Reshaping a minibinder for a cytochrome c domain protein

The binder covers a surface of helices, short strands and loops, rich in proline and other nonpolar residues, on a cytochrome c domain-containing protein from Pseudomonadota. All structures and effects on binding here are computational predictions, not measurements.

Target sequence: MSRVSAARRGRFARLGAVMAIAVVAGLGATSSAHAAAGPLAQAIADGKHMFIHDTFGGRGMTCESCHRAAGMGPTVVHGRHFPSLANAAAIFPRYNPRAHKVITLEDQIRGCVARGLGGKPPAGGSKAMADMVAYLTSLSQGKPIAMGAKPR

Starting minibinder, 89 residues: MSEEKVEVTEENKKLMDELYNLAFFLAIARRDGSLTEEEFNKLKAALEKKQERIAKMPLEEKVEFHKRMSSVSKTYTPEKLVKFIEKYI

Here is the predicted structure of the unmutated complex.
């Protein structure tokens, strides 16, 4: 059974969460003050937190330092254009004709962390990578997949 | 406490694998020059049809789709490439 979130207004996503009063387990932190929102909703929230606050051991910037408004709008930062990430998950996997290879959403995340932030990308299969994937995918909820399109 | 796990059907797992493999084949074929532009465009159109099917999945399955794409095997030979694309051309 899915729970509706604000990100799913009139659209088709389902949450695998039920109403529950629970400690959300994961990284050794305990919280008795919060009802659990379900594993997907928690992954999205953790991913959003990393997007805004995590420097990944880099130069002191975060994903939101450039992709402002939590990734939702195109922005100009220091004269550079950063597209909206609202369709970012929907365009992967994509063929990159200049690199002559398919890149996945996780490949894009690794590249942005390494090249954009100068940080250490989350490992494949890690919770951190899964949470970033969940967050970015949530931004594209309700949008058609258009693999190969340009970011906006 | 209730835990709900995204359930991805075997049919949807197959679709996800086929989509990645088709995209991977397109990348290999373009790198190696093994397809004409017409053949490449036919495979690209087939890939786009599969993308539309993925787009209709619930958010939970789309998240699993992106996670699964990183683990899909990339071991293809030229022979497998030819046989795979014949399904779509």

The binder's first helix lies against target P93, Y95 and V102, its second against target I145 and M147, and its third against a largely helical patch around target T137. Each round alters the incumbent, the best design so far.

Problem: Binder E4, in the opening loop, and R31, in the first helix, have no stable target contacts. What do E4R and R31K do?

Solution: Predicted affinity rises, and both substitutions are kept. The binder shifts and K31 hydrogen-bonds to target H100, which may help, though neither change is tested alone.

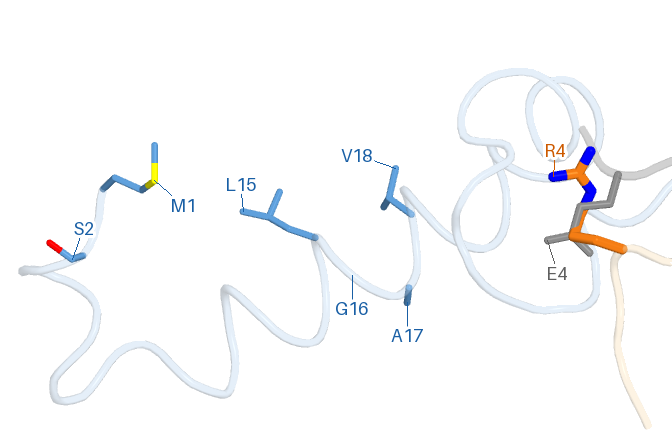
E4R near target M1, S2 and L15, with the old side chain gray, the new one orange and target residues blue. In every panel, a dashed line is a polar contact in that particular model; the description keeps to bonds found in a majority of the models.

Problem: Binder V63, in the third helix, rests on target A134 and T137. How does V63A fare?

Solution: It comes out behind in the prediction and is dropped. The binder moves and alanine reaches only target T137, suggesting that valine's branches fill useful space.

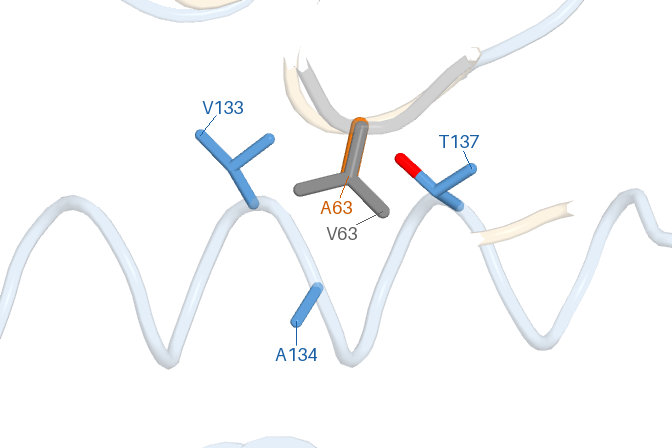
V63A beside target V133, A134 and T137.

Problem: Binder K31 bonds to target H100, while third-helix L59 nestles among target L40, T137, S138 and Q141. What follows from K31I with L59N?

Solution: Predicted affinity falls sharply, so the incumbent stays. The variant cannot be placed reliably on the target. Isoleucine cannot make lysine's hydrogen bond, and asparagine is smaller and more polar than leucine, so either could be responsible.

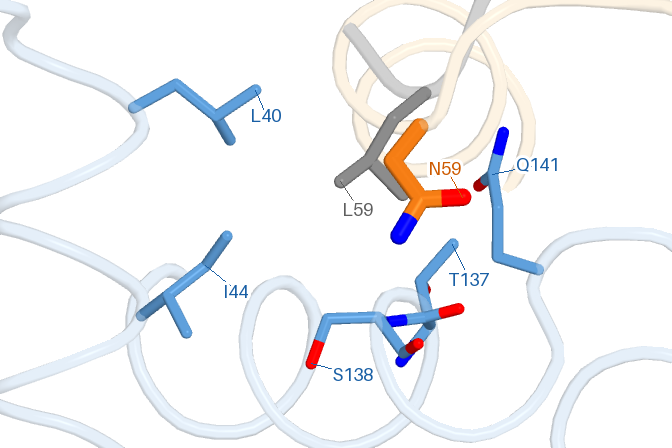
L59N overlaid among target L40, T137, S138 and Q141.

Problem: Binder F24, in the first helix, touches target V102, and F65, in the third, touches target P93. What about F24V with F65I?

Solution: Predicted binding is greatly reduced, and the pair is discarded. No dependable binding position emerges. Removing both rings plausibly costs packing, but their shares cannot be separated.

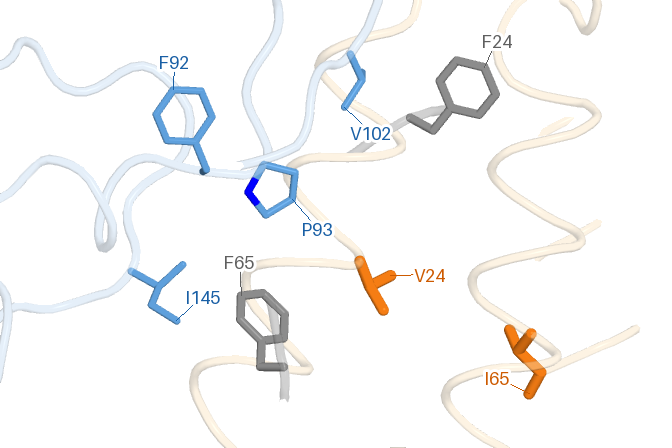
F65I and F24V overlaid near target F92, P93, V102 and I145.

Problem: Binder F24 still sits against target V102. What does F24Y do?

Solution: Predicted affinity increases, and Y24 is carried forward. It meets target M19, Y95 and V102. Binder Q51 gains a hydrogen bond to the backbone of target M147, while binder L19 leaves target P93. The wider packing and added bond may explain the gain.

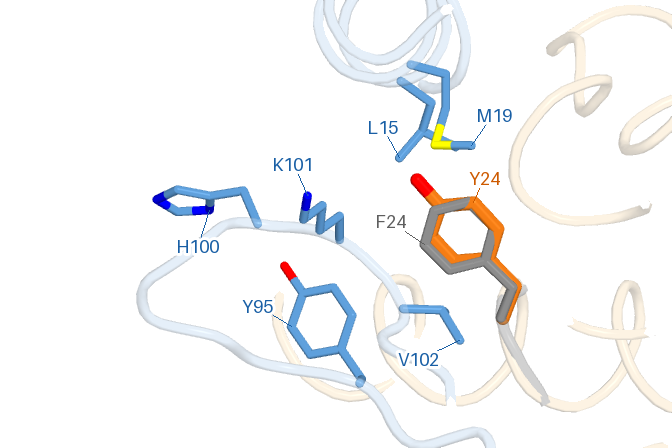
F24Y with target M19, Y95 and V102.

Problem: Binder A23, in the first helix, now only grazes target M147. What happens with A23F?

Solution: It comes out ahead in the prediction and becomes the incumbent. The binder resettles with the ring against target P93, R94, V102, M147 and G148, probably filling a largely nonpolar hollow that alanine leaves empty.

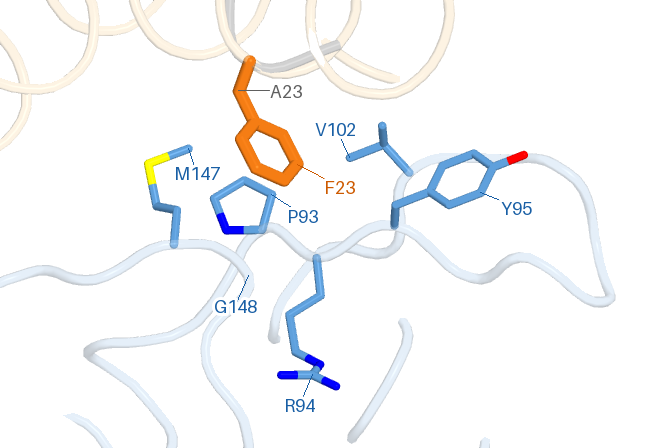
A23F among target P93, R94, V102, M147 and G148.

Problem: Binder A55, in the second helix, contacts target I145. How does A55N compare?

Solution: Predicted binding is essentially unchanged, so alanine stays. Asparagine touches target P144 and I145 and hydrogen-bonds to the latter's backbone. Binder L47 gains target M147, while binder L59 loses target Q141. The new bond may merely repay the cost of taking the amide out of water.

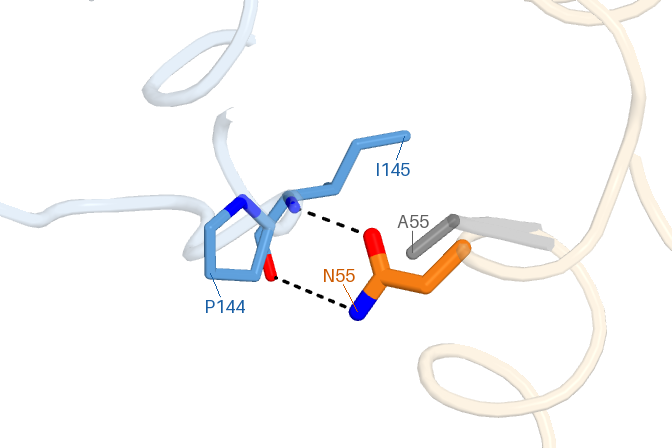
A55N beside target P144 and I145.

Problem: Binder Y24 now leans on target V102, and third-helix K67 brushes target E106. What comes of Y24I with K67Y?

Solution: Predicted affinity holds about level, and neither is kept. In a shifted pose, I24 meets target M19 and V102, and binder F23 reaches target Y95. Y67 lies against target A130 and V133, hydrogen-bonding to the former's backbone. A gain at one site could mask a loss at the other.

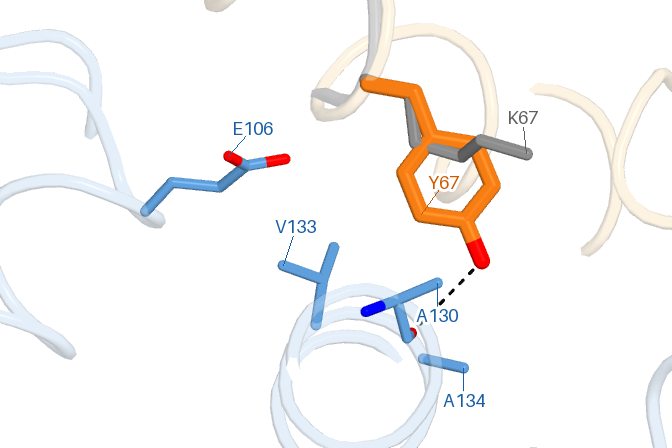
K67Y with target E106, A130 and V133.

Problem: Binder L19, in the first helix, touches target M147, and L59 sits among target L40, T137, S138 and Q141. What do L19W and L59R do?

Solution: Predicted affinity decreases steeply, and both leucines stay. The variant's placement is too uncertain to read. Both pairs that make position 59 polar fare badly, hinting that it needs a nonpolar side chain, although tryptophan's bulk could also hurt.

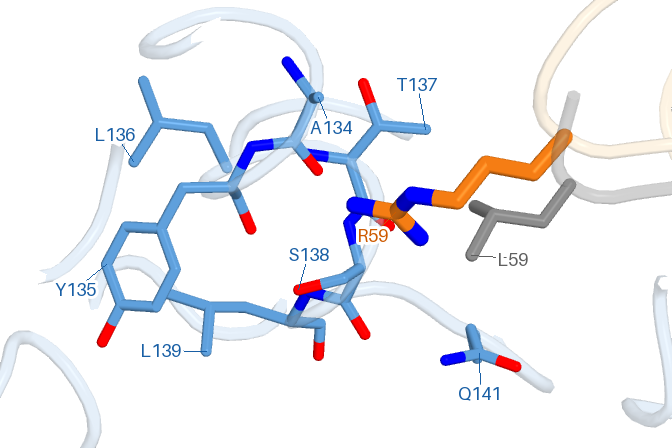
L59R overlaid near target T137, S138 and Q141.

Problem: Binder N12, in the first helix, has no lasting contact with the target. What is the effect of N12Y?

Solution: Predicted binding is reduced, and the incumbent stands. The binder shifts, but tyrosine finds no steady partner either, so the contacts leave the loss unexplained.

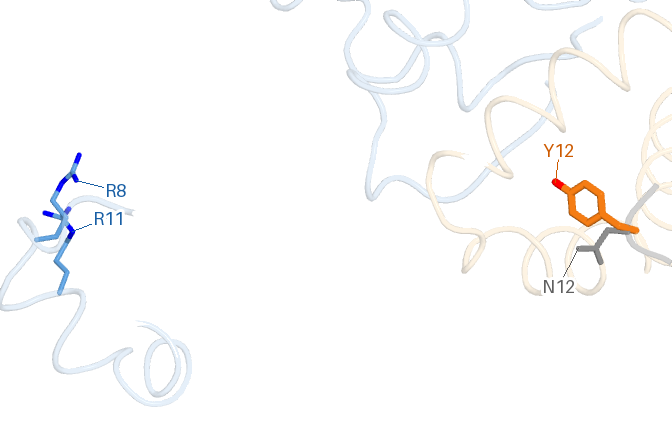
N12Y near target R8 and R11.

Problem: Binder K31 now just skims target Y95, as third-helix K62 does target T137. How do K31P and K62G fare?

Solution: They come out far behind in the prediction and are dropped. P31 meets target Y95 and H100. The binder moves, its K56 and M57 gaining contacts while its Y20 and A55 lose target V102 and I145, respectively. Proline and glycine both tend to destabilize helices, a possible cause.

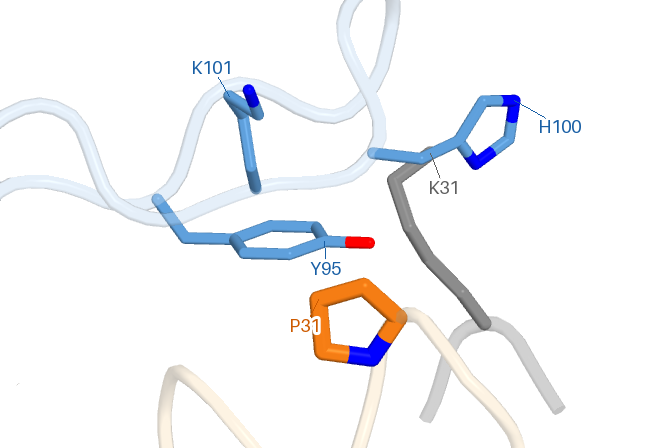
K31P beside target Y95, H100 and K101.

Problem: Binder M57, in the loop between the second and third helices, has no regular target partner. What does M57I do?

Solution: Predicted affinity falls a long way, so methionine remains. Isoleucine also lacks a partner, but the binder shifts, gaining contacts at target I145 and A146 while its Y20 and A55 again lose target V102 and I145. The effect seems indirect, perhaps through the loop's shape.

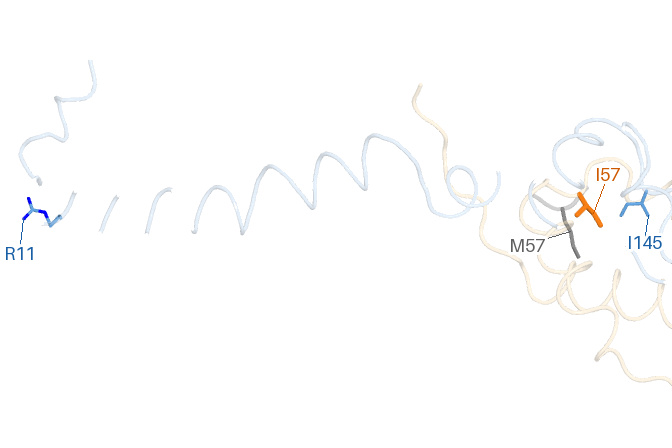
M57I near target R11 and I145.

Problem: Binder K5, in the opening loop, makes no consistent contact, and K67 lightly touches target E106. What about K5F with K67L?

Solution: Predicted binding is improved, and both join the incumbent. F5 settles on target P39, L40 and A43, and L67 on target A130 and V133. As the binder shifts, its R4 meets target A130 and hydrogen-bonds to the backbone of target G125. Covering nonpolar patches probably helps, though neither substitution can take sole credit.

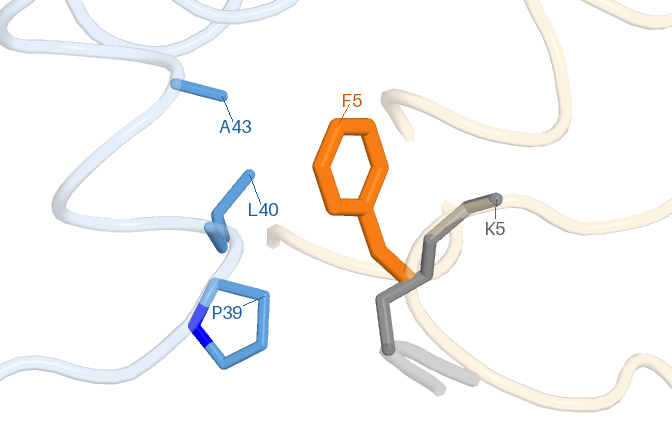
K5F with target P39, L40 and A43.

Problem: Binder L47, in the second helix, currently lacks a stable contact, while third-helix M69 lies on target P93 and T104. What follows from L47H with M69Q?

Solution: Predicted affinity decreases, and the pair is set aside. In an altered pose, H47 touches target M147 and Q69 retains only target T104. Losing methionine's nonpolar contact with the proline may be the cost.

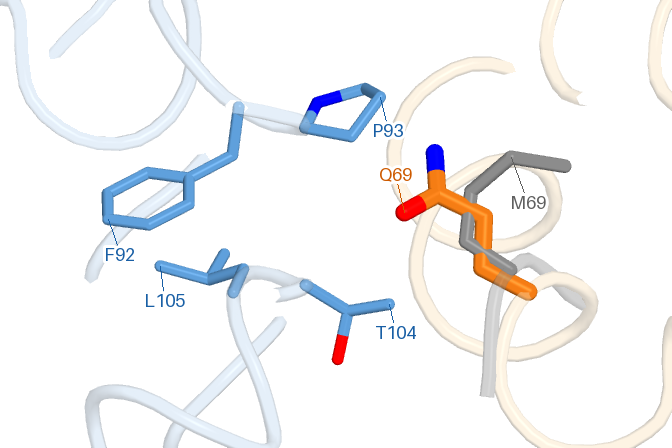
M69Q beside target F92, P93 and T104.

Problem: Binder E7, in the opening loop, has no steady partner on the target. What does the charge reversal E7K do?

Solution: The prediction is about even, and glutamate stays. Lysine finds no partner either, so charge here probably matters little.

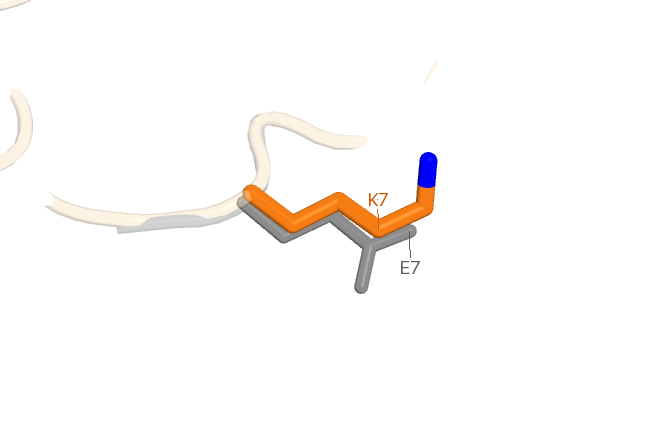
E7K, with no target residue near enough to draw.

Problem: Binder A55 still contacts target I145. How does A55N fare in the present incumbent?

Solution: Predicted affinity hardly moves, and the substitution is not kept. Asparagine again adds target P144 and a bond to the backbone of target I145. Binder I54 and F65 also reach that isoleucine, but binder L59 loses target Q141, possibly an even trade.

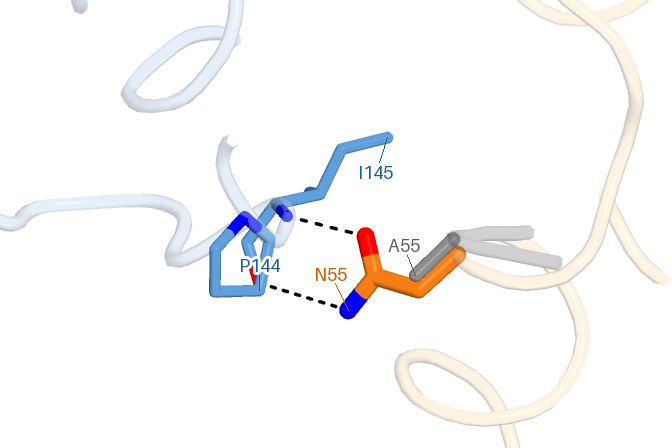
A55N next to target P144 and I145.

Problem: Binder A55 touches target I145, and third-helix E60 touches target L40. What if A55N comes with E60D?

Solution: Predicted binding is roughly unchanged, leaving the incumbent in place. The pose shifts, N55 repeats its contacts, and the shorter D60 scarcely reaches target L40. Since A55N alone is also neutral, glutamate's contact appears dispensable.

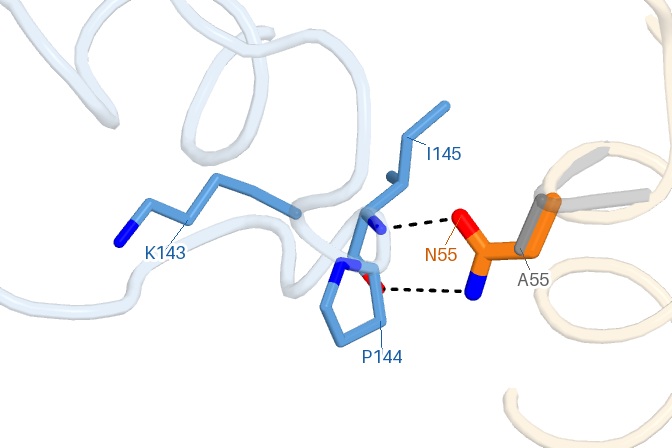
A55N with target K143, P144 and I145.

Problem: Binder L47 remains without a stable contact. What does L47H do alone?

Solution: Predicted affinity stays about the same, and leucine is retained. Histidine meets target M147, while binder M69 loses target T104. This points to M69Q as the likely liability in the earlier pair.

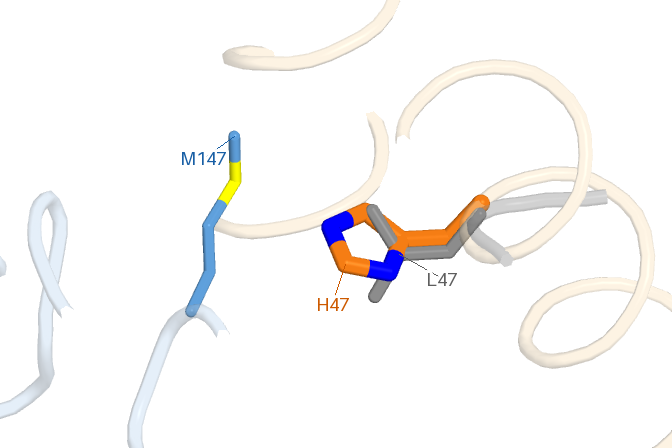
L47H beside target M147.

The best design carries E4R, K5F, A23F, F24Y, R31K and K67L, and comes out far ahead of the start in the prediction, with a confidently modelled interface.

Final sequence: MSERFVEVTEENKKLMDELYNLFYFLAIARKDGSLTEEEFNKLKAALEKKQERIAKMPLEEKVEFHLRMSSVSKTYTPEKLVKFIEKYI

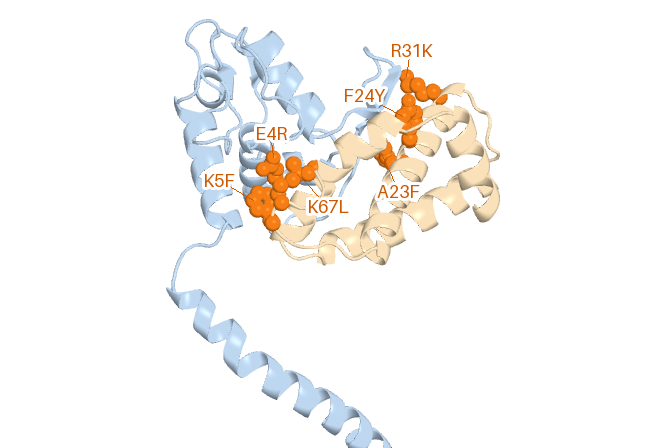
The whole final complex, with the target pale blue, the binder pale orange and side chains that differ from the start as orange spheres.

The predictions favor broad nonpolar coverage of this target. The clearest preferences are aromatic: binder F23 between target P93, V102 and M147, and binder Y24 beside target V102. At binder position 63, valine is preferred to alanine. Paired changes suggest hydrophobic side chains at binder 5 and 59 around target L40, at binder 67 against target A130 and V133, and at binder 65 and 69 over target P93. Hydrogen bonds complete the modelled interface, from binder R4, Q51 and H66 to the target backbone and from binder S70 to target E106, though none is tested alone.

The predictions argue against shrinking the packing residues or making them polar, against pairing proline and glycine at binder helix positions 31 and 62, and against N12Y and M57I, even though those sites make no steady contact. Extra contacts from polar side chains at binder 47 and 55 bring no predicted gain.